Walking a two-helix minibinder across a dehydrogenase

The target is a short-chain dehydrogenase from Pseudomonas, and the stretch used here may be only one domain of it. Enzymes of this family typically use a nicotinamide cofactor to move hydride on and off their substrates.

Target sequence: MADRRLVALQAQASEGVLYVDTAAPAEHIYDVAERRLNALEDLLRVLEVHDVGDVLVHETSRLASALVPLVGEARQLYGLAREKALVAGR

The binder is a 69-residue minibinder, built as a long first helix, a loop and a shorter second helix.

Starting binder sequence: MNFSFSESEEELLERLKEKLKKIIKKLLKILRIARRVLEKPPYSSEVVKFPERYLKIVAEILKEPKEEQ

Modelled complex:
């Protein structure tokens, strides 16, 4: 029997619609976390090239609504992967 | 489970942690700039609520327990 634990993804407000399977292999979890971090890095690099002053302020706020959940998910996935690696490494 | 994972995987996790920290700091900087701009005329108090909301969410992410600090 798989000892399955579903953990709700953060930054999905309090709804808890999306979950991560804590029984998933750690390698799969940090692959997903890394993909999110790479996408965030690319998007933030694009924002740095553009002036975030008054001209782009509304677009920056709209982009932040997508970026902040991605950051929260990446942090949560990183934390899960680290915990699984520490347990496995004991 | 056994101790078959290598230090290279620990190095990967440390690299991801550092990348995550840099991304969060950059996002906070951008959100603070947006708040600073939006809180002044001609923008309304309703518009500034967007960066303020996300600053709160990021702050909660940063407050999660960790051993590196």
């Amino acid at each position: 029997m798989a000892d399955r634990r579903l953990v709700a993804l953060q930054a999905q407000a309090s709804e808890g619609v999306l979950y991560v399977d804590t029984a998933a292999p750690a390698e799969h979890i940090y692959d997903v976390a890394e993909r999110r971090l790479n996408a965030l890095e690319d998007l933030l690099r694009v924002l740095e090239v553009h002036d975030v002053g008054d001209v782009l302020v509304h677009e920056t706020s709209r982009l932040a609504s997508a970026l902040v959940p991605l950051v929260g998910e990446a942090r949560q996935l990183y934390g899960l992967a680290r915990e699984k690696a520490l347990v496995a490494g004991r | 489970m056994n101790f078959s994972f290598s230090e290279s995987e620990e190095e990967l996790l440390e690299r991801l942690k550092e990348k995550l920290k840099k991304i969060i700091k950059k996002l906070l900087k951008i959100l603070r700039i947006a708040r600073r701009v939006l809180e002044k005329p001609p923008y309304s108090s309703e518009v500034v609520k967007f960066p303020e909301r996300y600053l709160k969410i990021v702050a909660e992410i940063l407050k999660e327990p960790k051993e590196e600090q």

The site on the target is mostly helical. A greasy stripe runs through it, with L37, L40, L44, L47, V57, L67, V68 and V71. Acids line one side (E34, E41, E48, and D51 and D54 in a loop), while R75 and R82 add positive charge near Y78. The starting binder lays helix 1 along the stripe, with L16, L20, I23 and L27 facing the target's leucines and valines and R15, K19 and K26 facing its acids. Helix 2 covers A64, S65, V68 and R75. All the structures and all the effects on binding described here are computed, so they are best read as reasonable guesses, not measurements. Each design below is compared with the template, meaning the best design so far.

The first design carries F50N, in the loop just before helix 2. Variant F50N is predicted to behave as a compromised binder, so the template stays as it was. In the template, F50 only grazes the target's S61. The model finds no dependable placement for the variant, so there are no new contacts to compare. Asparagine gives up a large aromatic surface, which may matter more to the binder's own packing than to the target, but the contacts do not settle it.

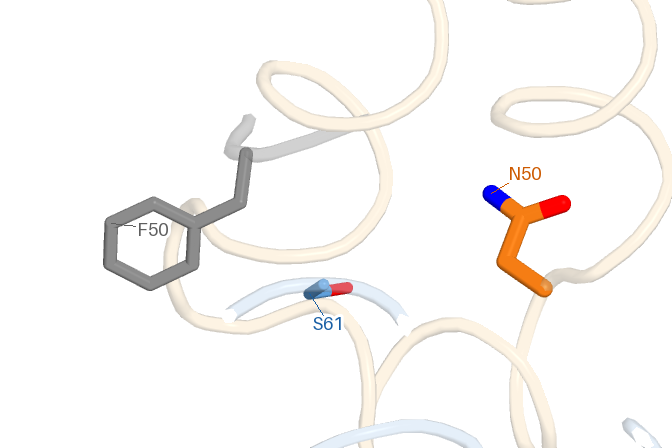
Close-up of F50N, with the old side chain in gray, the new one in orange and the target's S61 in blue, the variant being laid onto the earlier design's pose. Each close-up shows one of several predicted models, with close polar atoms joined by dashes; only those that persist from model to model count as bonds in the text.

The next design pairs E10W with L20Q, both in helix 1. If the two are introduced into the binder, predicted binding to the target weakens, and the template is kept. E10 has no steady partner on the target, whereas L20 sits against L37 and R75. The variant's pose is uncertain. A likely reason is that glutamine puts a polar group where leucine had filled a greasy spot, though the tryptophan changed at the same time and could share the blame.

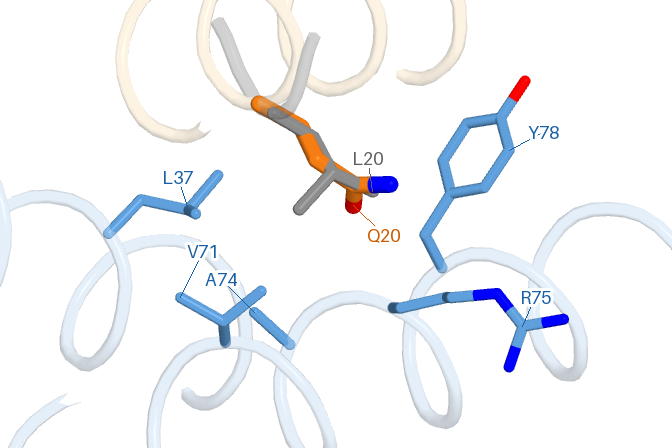
Close-up of L20Q beside the target's L37, V71, A74, R75 and Y78.

F3T and L38K come together in the following design, one near the start of the chain and the other toward the end of helix 1. Carrying both, the binder is, in relation to the template, predicted to be impaired in binding, and it is set aside. F3 has no steady target contact, while L38 rests on V57. No trustworthy pose emerges for the pair. Lysine's charge probably suits the side of V57 poorly, but F3T is not ruled out as a cause.

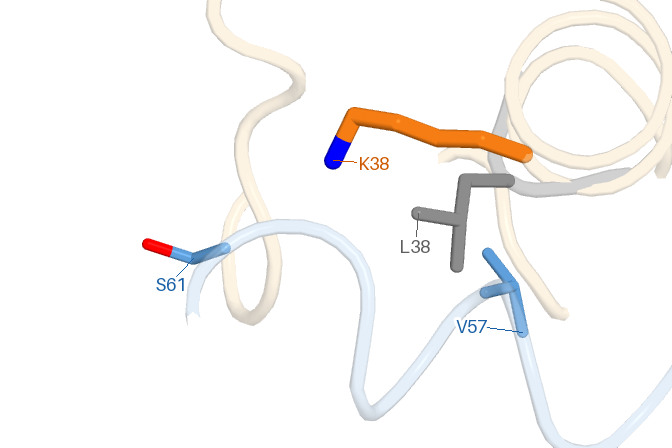
Close-up of L38K beside the target's V57 and S61.

Next is a single substitution in helix 2, E64Q. Annotation for E64Q: strongly affinity-enhancing, as a prediction, and this design becomes the template. E64 forms a salt bridge with R75. Q64 gives up that charge pairing but still lies against R75, and its backbone now hydrogen-bonds to the same residue. Elsewhere L20 reaches A74, A34 reaches L56 and Y43 reaches V57, while E9 loses its hydrogen bond to Y30. Losing a salt bridge would not normally look like a gain, so the contacts do not fully explain the size of this improvement.

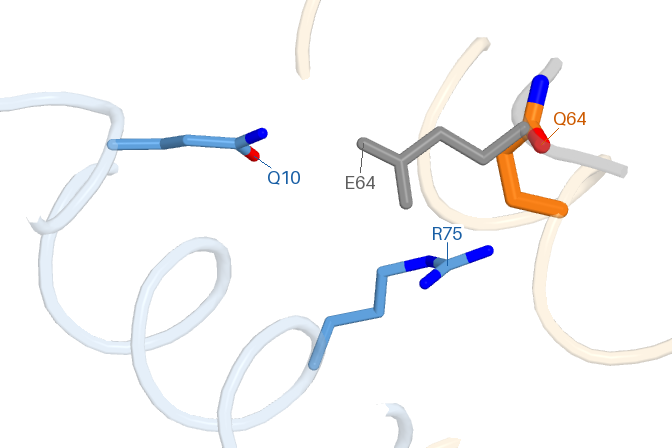
Close-up of E64Q beside the target's Q10 and R75.

K26A, L27F and I61F arrive as a set, two in helix 1 and one in helix 2. Variant K26A, L27F, I61F is predicted to behave as a badly compromised binder, and the template holds. K26 pairs with E48 and lies along L44, L27 sits between L67 and V71, and I61 covers V71 and R75. The new pose is too unsure to read. The set removes a positive charge facing an acid and puts two bulky rings into close-packed positions, either of which could plausibly hurt.

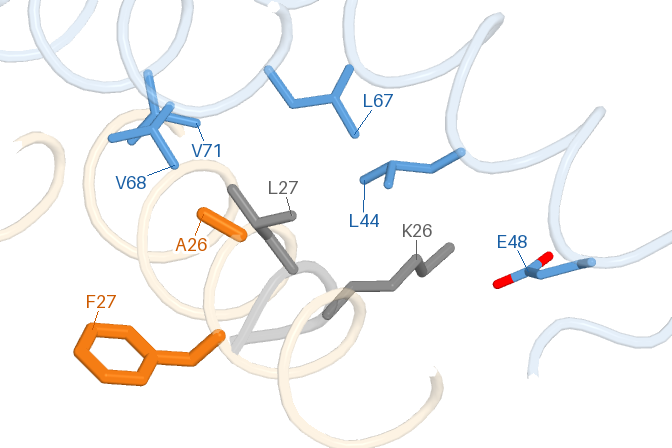
Close-up of K26A and L27F beside the target's L44, E48, L67, V68 and V71, the variant being laid onto the earlier design's pose.

The next design has L27V in helix 1 and Y43L in the loop. If both are introduced, predicted binding to the target weakens greatly, so nothing is carried forward. L27 fills the space by L67 and V71, and Y43 lies against V57. Again the model commits to no pose. Valine is smaller than leucine and may leave a gap, while leucine at 43 lacks tyrosine's ring and hydroxyl. The two effects cannot be separated here.

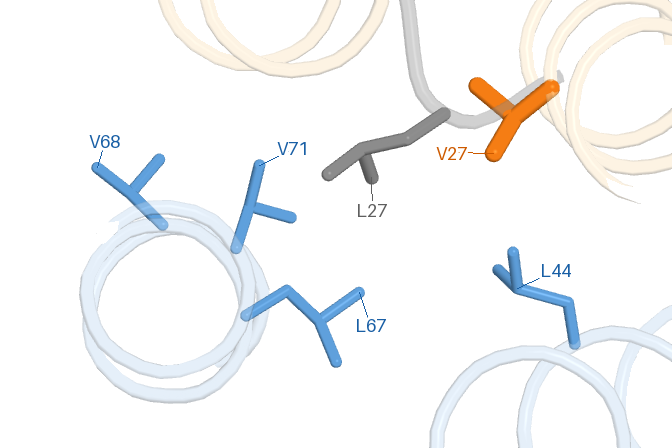
Close-up of L27V beside the target's L44, L67, V68 and V71.

Three helix 1 substitutions follow: L12E, I23M and A34F. Carrying them, the binder is, in relation to the template, predicted to be severely impaired in binding, and it is dropped. L12 leans on Y30, I23 on L37 and L40, and A34 on L56. With no reliable pose, the new side chains cannot be assigned partners. The set places a charge at a greasy contact and a large ring where a small alanine sat, and both are reasonable suspects.

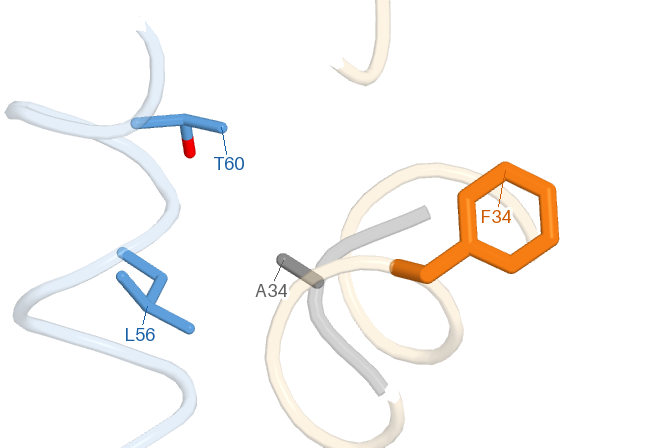
Close-up of A34F beside the target's L56 and T60, the variant being laid onto the earlier design's pose.

Another set holds L12D and L16M in helix 1 and P51N in the loop. Annotation for L12D, L16M, P51N: strongly affinity-reducing, as a prediction, and the template is unchanged. L12 touches Y30, L16 spans Y30, E34, L37 and Y78, and P51 rests on T60. The variant has no firm pose. An acid at 12 again swaps greasy surface for charge, which fits the result, although the other two changes may contribute.

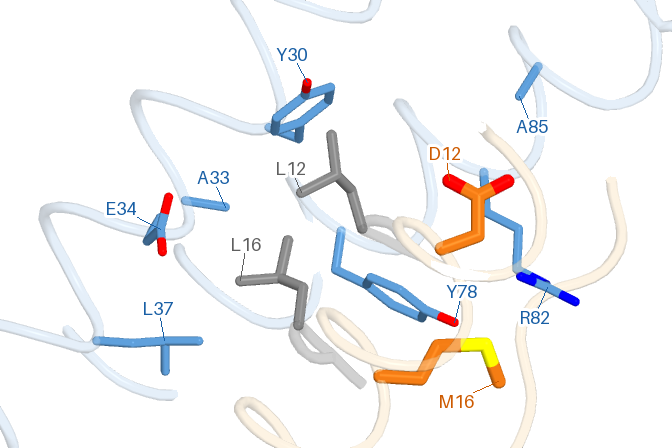
Close-up of L12D and L16M beside the target's Y30, A33, E34, L37, Y78, R82 and A85, the variant being laid onto the earlier design's pose.

The next design combines L13I and V37K in helix 1 with P65V in helix 2. Variant L13I, V37K, P65V is predicted to behave as an improved binder and becomes the template. L13 touches Y78, and I13 touches Y30, Y78 and R82. V37 only lies on V57, whereas K37 keeps that contact and adds salt bridges to D51 and D54 and a hydrogen bond to the backbone of D51. Position 65 merely brushes R75 before and after. Lysine's charge suits this acidic loop, a likely but unisolated source of the gain.

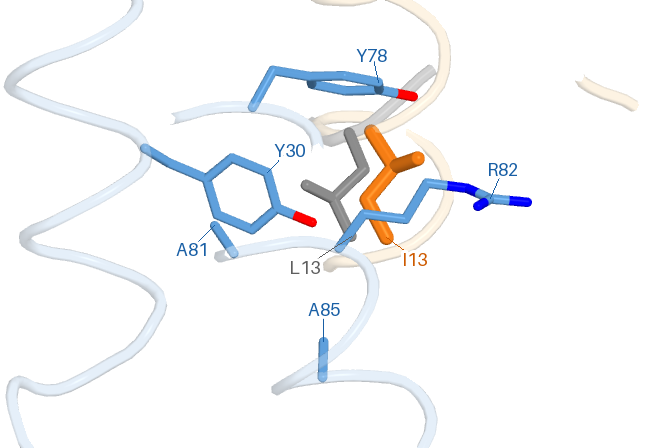
Close-up of L13I beside the target's Y30, Y78, A81, R82 and A85.

E68D, near the end of helix 2, stands alone in the following design. If it is introduced into the binder, predicted binding to the target stays about the same, and the template is retained. E68 forms a salt bridge with R75, and so does D68. The charge is kept on a slightly shorter side chain, which probably explains why so little changes.

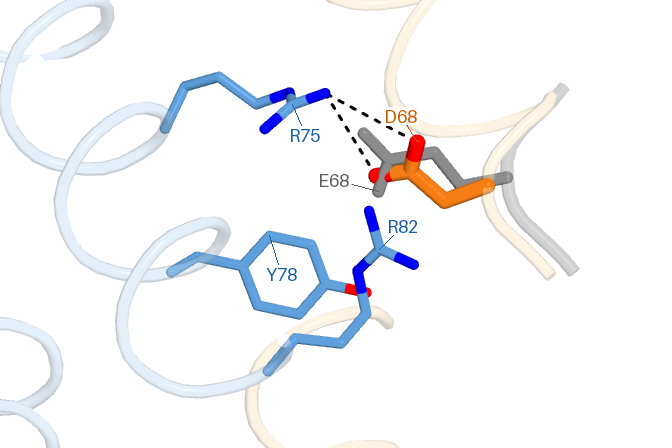
Close-up of E68D beside the target's R75, Y78 and R82.

K19R in helix 1 is joined by V58I and E68S in helix 2. Carrying all three, the binder is, in relation to the template, predicted to be essentially unchanged in binding, and the template stays. K19 lies on L37 and hydrogen-bonds to N38. R19 keeps both contacts and adds salt bridges to E34 and E41. I58 stays on V68 and also reaches V71, while S68 trades the salt bridge with R75 for a hydrogen bond to Y78. Gains and losses may simply cancel.

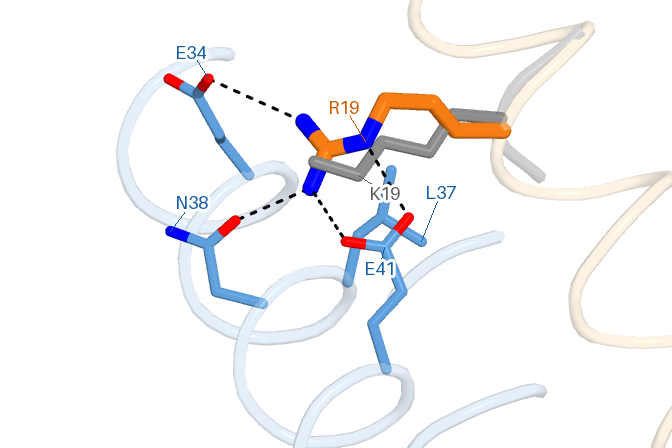
Close-up of K19R beside the target's E34, L37, N38 and E41.

K19L in helix 1 and Q64Y in helix 2 form the next pair. Annotation for K19L, Q64Y: strongly affinity-reducing, as a prediction, so the pair is not kept. K19 has its contacts with L37 and N38, and Q64 only brushes R75. The variant's pose cannot be trusted. Leucine can neither hydrogen-bond through its side chain nor answer the nearby acids, a plausible cause, but tyrosine at 64 may also be at fault.

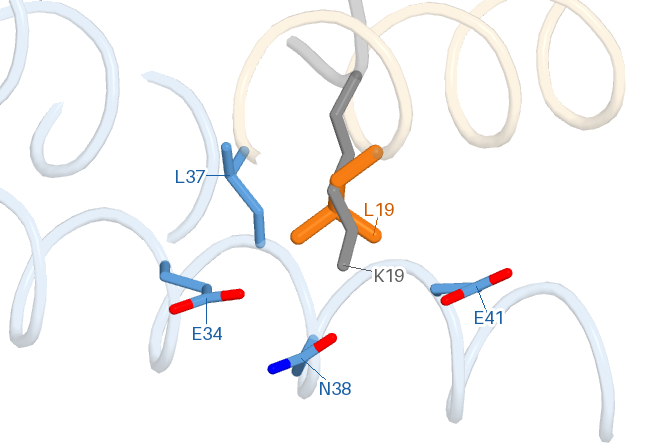
Close-up of K19L beside the target's E34, L37, N38 and E41.

The following design carries Y43A in the loop with Y54N and E68D in helix 2. Variant Y43A, Y54N, E68D is predicted to behave as a compromised binder, and the template remains. Y43 lies on V57 and H58, and A43 has no steady contact at all. Y54 covers A64, S65 and V68, while N54 keeps V68 and hydrogen-bonds to S65. D68 now only grazes Y78 and R82. Since E68D alone changed little, suspicion falls on the other two, and the lost ring at 43 is an obvious candidate.

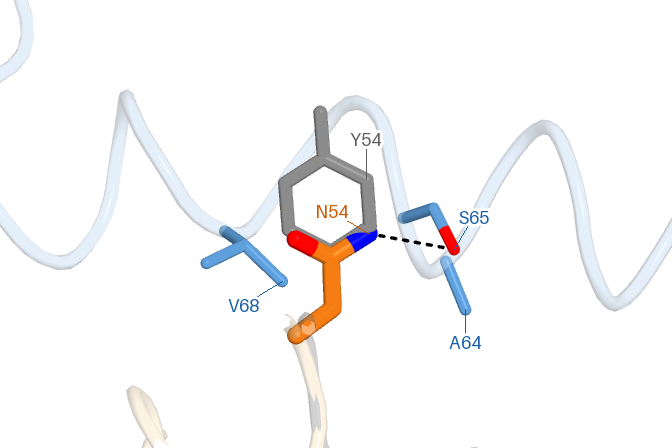
Close-up of Y54N, from the design that also carries Y43A and E68D, beside the target's A64, S65 and V68.

E46D, in the loop, comes by itself. If it is introduced, predicted binding to the target stays about the same, and the template is kept. E46 hydrogen-bonds to H58, and D46 has no steady partner, perhaps because its side chain is shorter. That hydrogen bond seems to add little to the prediction.

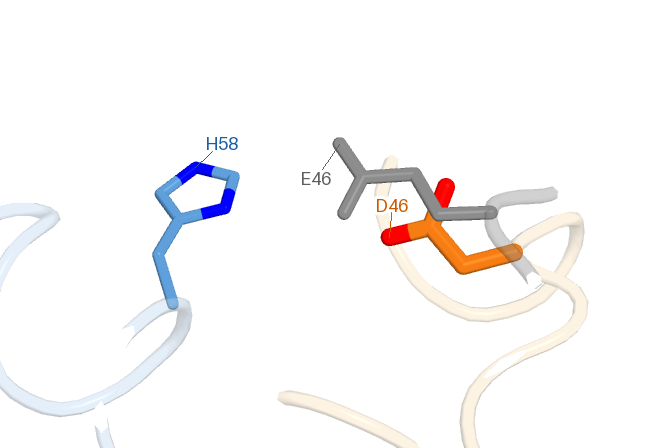
Close-up of E46D beside the target's H58.

The next design pairs M1S, at the very start of the chain, with Y54N in helix 2. Carrying both, the binder is, in relation to the template, predicted to be improved in binding, and it becomes the template. Position 1 has no steady target contact before or after. Y54 rests on A64, S65 and V68, and N54 again keeps V68 and hydrogen-bonds to S65. A polar side chain beside a serine makes sense, and N54 is the likelier contributor, though M1S was never separated from it.

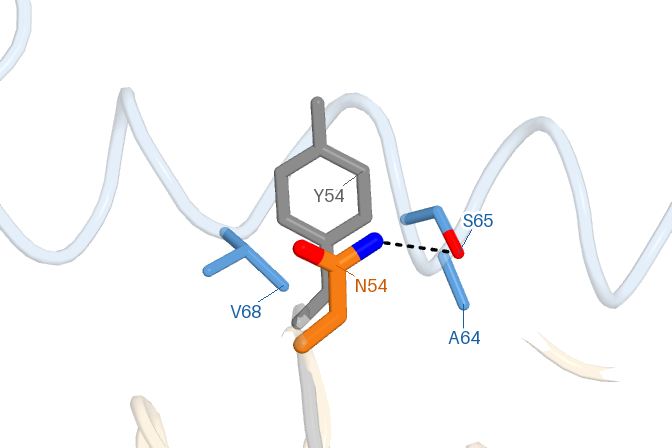
Close-up of Y54N, from the design that also carries M1S, beside the target's A64, S65 and V68.

K26L in helix 1 is matched with V47I in the loop. Annotation for K26L, V47I: affinity-reducing, as a prediction, and the template stands. K26 lies along L44 and E48 and forms a salt bridge with E48. L26 keeps the greasy contacts and adds R45, but the charge pairing is gone. I47 gains a contact with H58. The lost salt bridge is the likeliest reason, although V47I came along too.

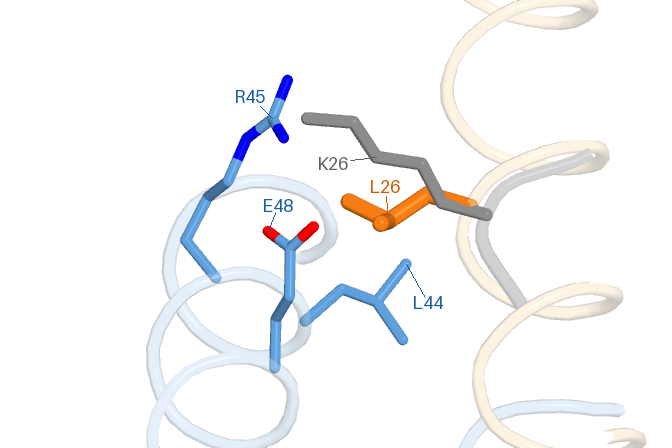
Close-up of K26L beside the target's L44, R45 and E48.

The best design overall is therefore the one that brought in M1S and Y54N, on top of E64Q, L13I, V37K and P65V. It is predicted to be far better than the starting binder.

Final binder sequence: SNFSFSESEEELIERLKEKLKKIIKKLLKILRIARRKLEKPPYSSEVVKFPERNLKIVAEILKQVKEEQ

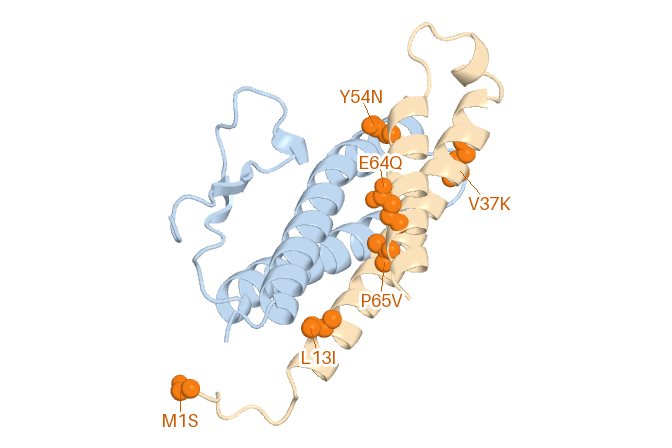
The whole final complex, with the target in pale blue, the binder in pale orange and the side chains that differ from the start as orange spheres.

What does this target want from a binder? The predictions favor a first helix with a greasy face. L12, I13, L16, L20, I23, I24 and L27 cover the stretch from Y30 and Y78 to L44, L67 and V71. Every design that put an acid at 12, glutamine at 20, or valine or phenylalanine at 27 was predicted to do worse, always alongside other changes, so the warning is strong but not proven for any one of them.

Beside that face, the predictions favor positive charge toward the target's acids. At 19, lysine and arginine both fit, while leucine came with a large predicted loss. At 26, neither alanine nor leucine held up in its set. At 37, lysine meets the acidic loop around D51, yet lysine next door at 38, against V57, came in a weaker design. Placement matters as much as charge.

In the loop, an aromatic ring at 43 looks worth keeping against V57 and H58, since both designs without it fared worse, while position 46 tolerates change. On helix 2, asparagine at 54 suits S65 in one set and appeared in a weaker one that also lost Y43. Glutamine at 64 is the clearest single gain, even though its contacts explain it only partly. Position 68, near R75 and Y78, accepts glutamate or aspartate, and probably serine. Above all, the predictions advise against charge or polarity on the greasy stripe, and against losing the lysines that face the acids.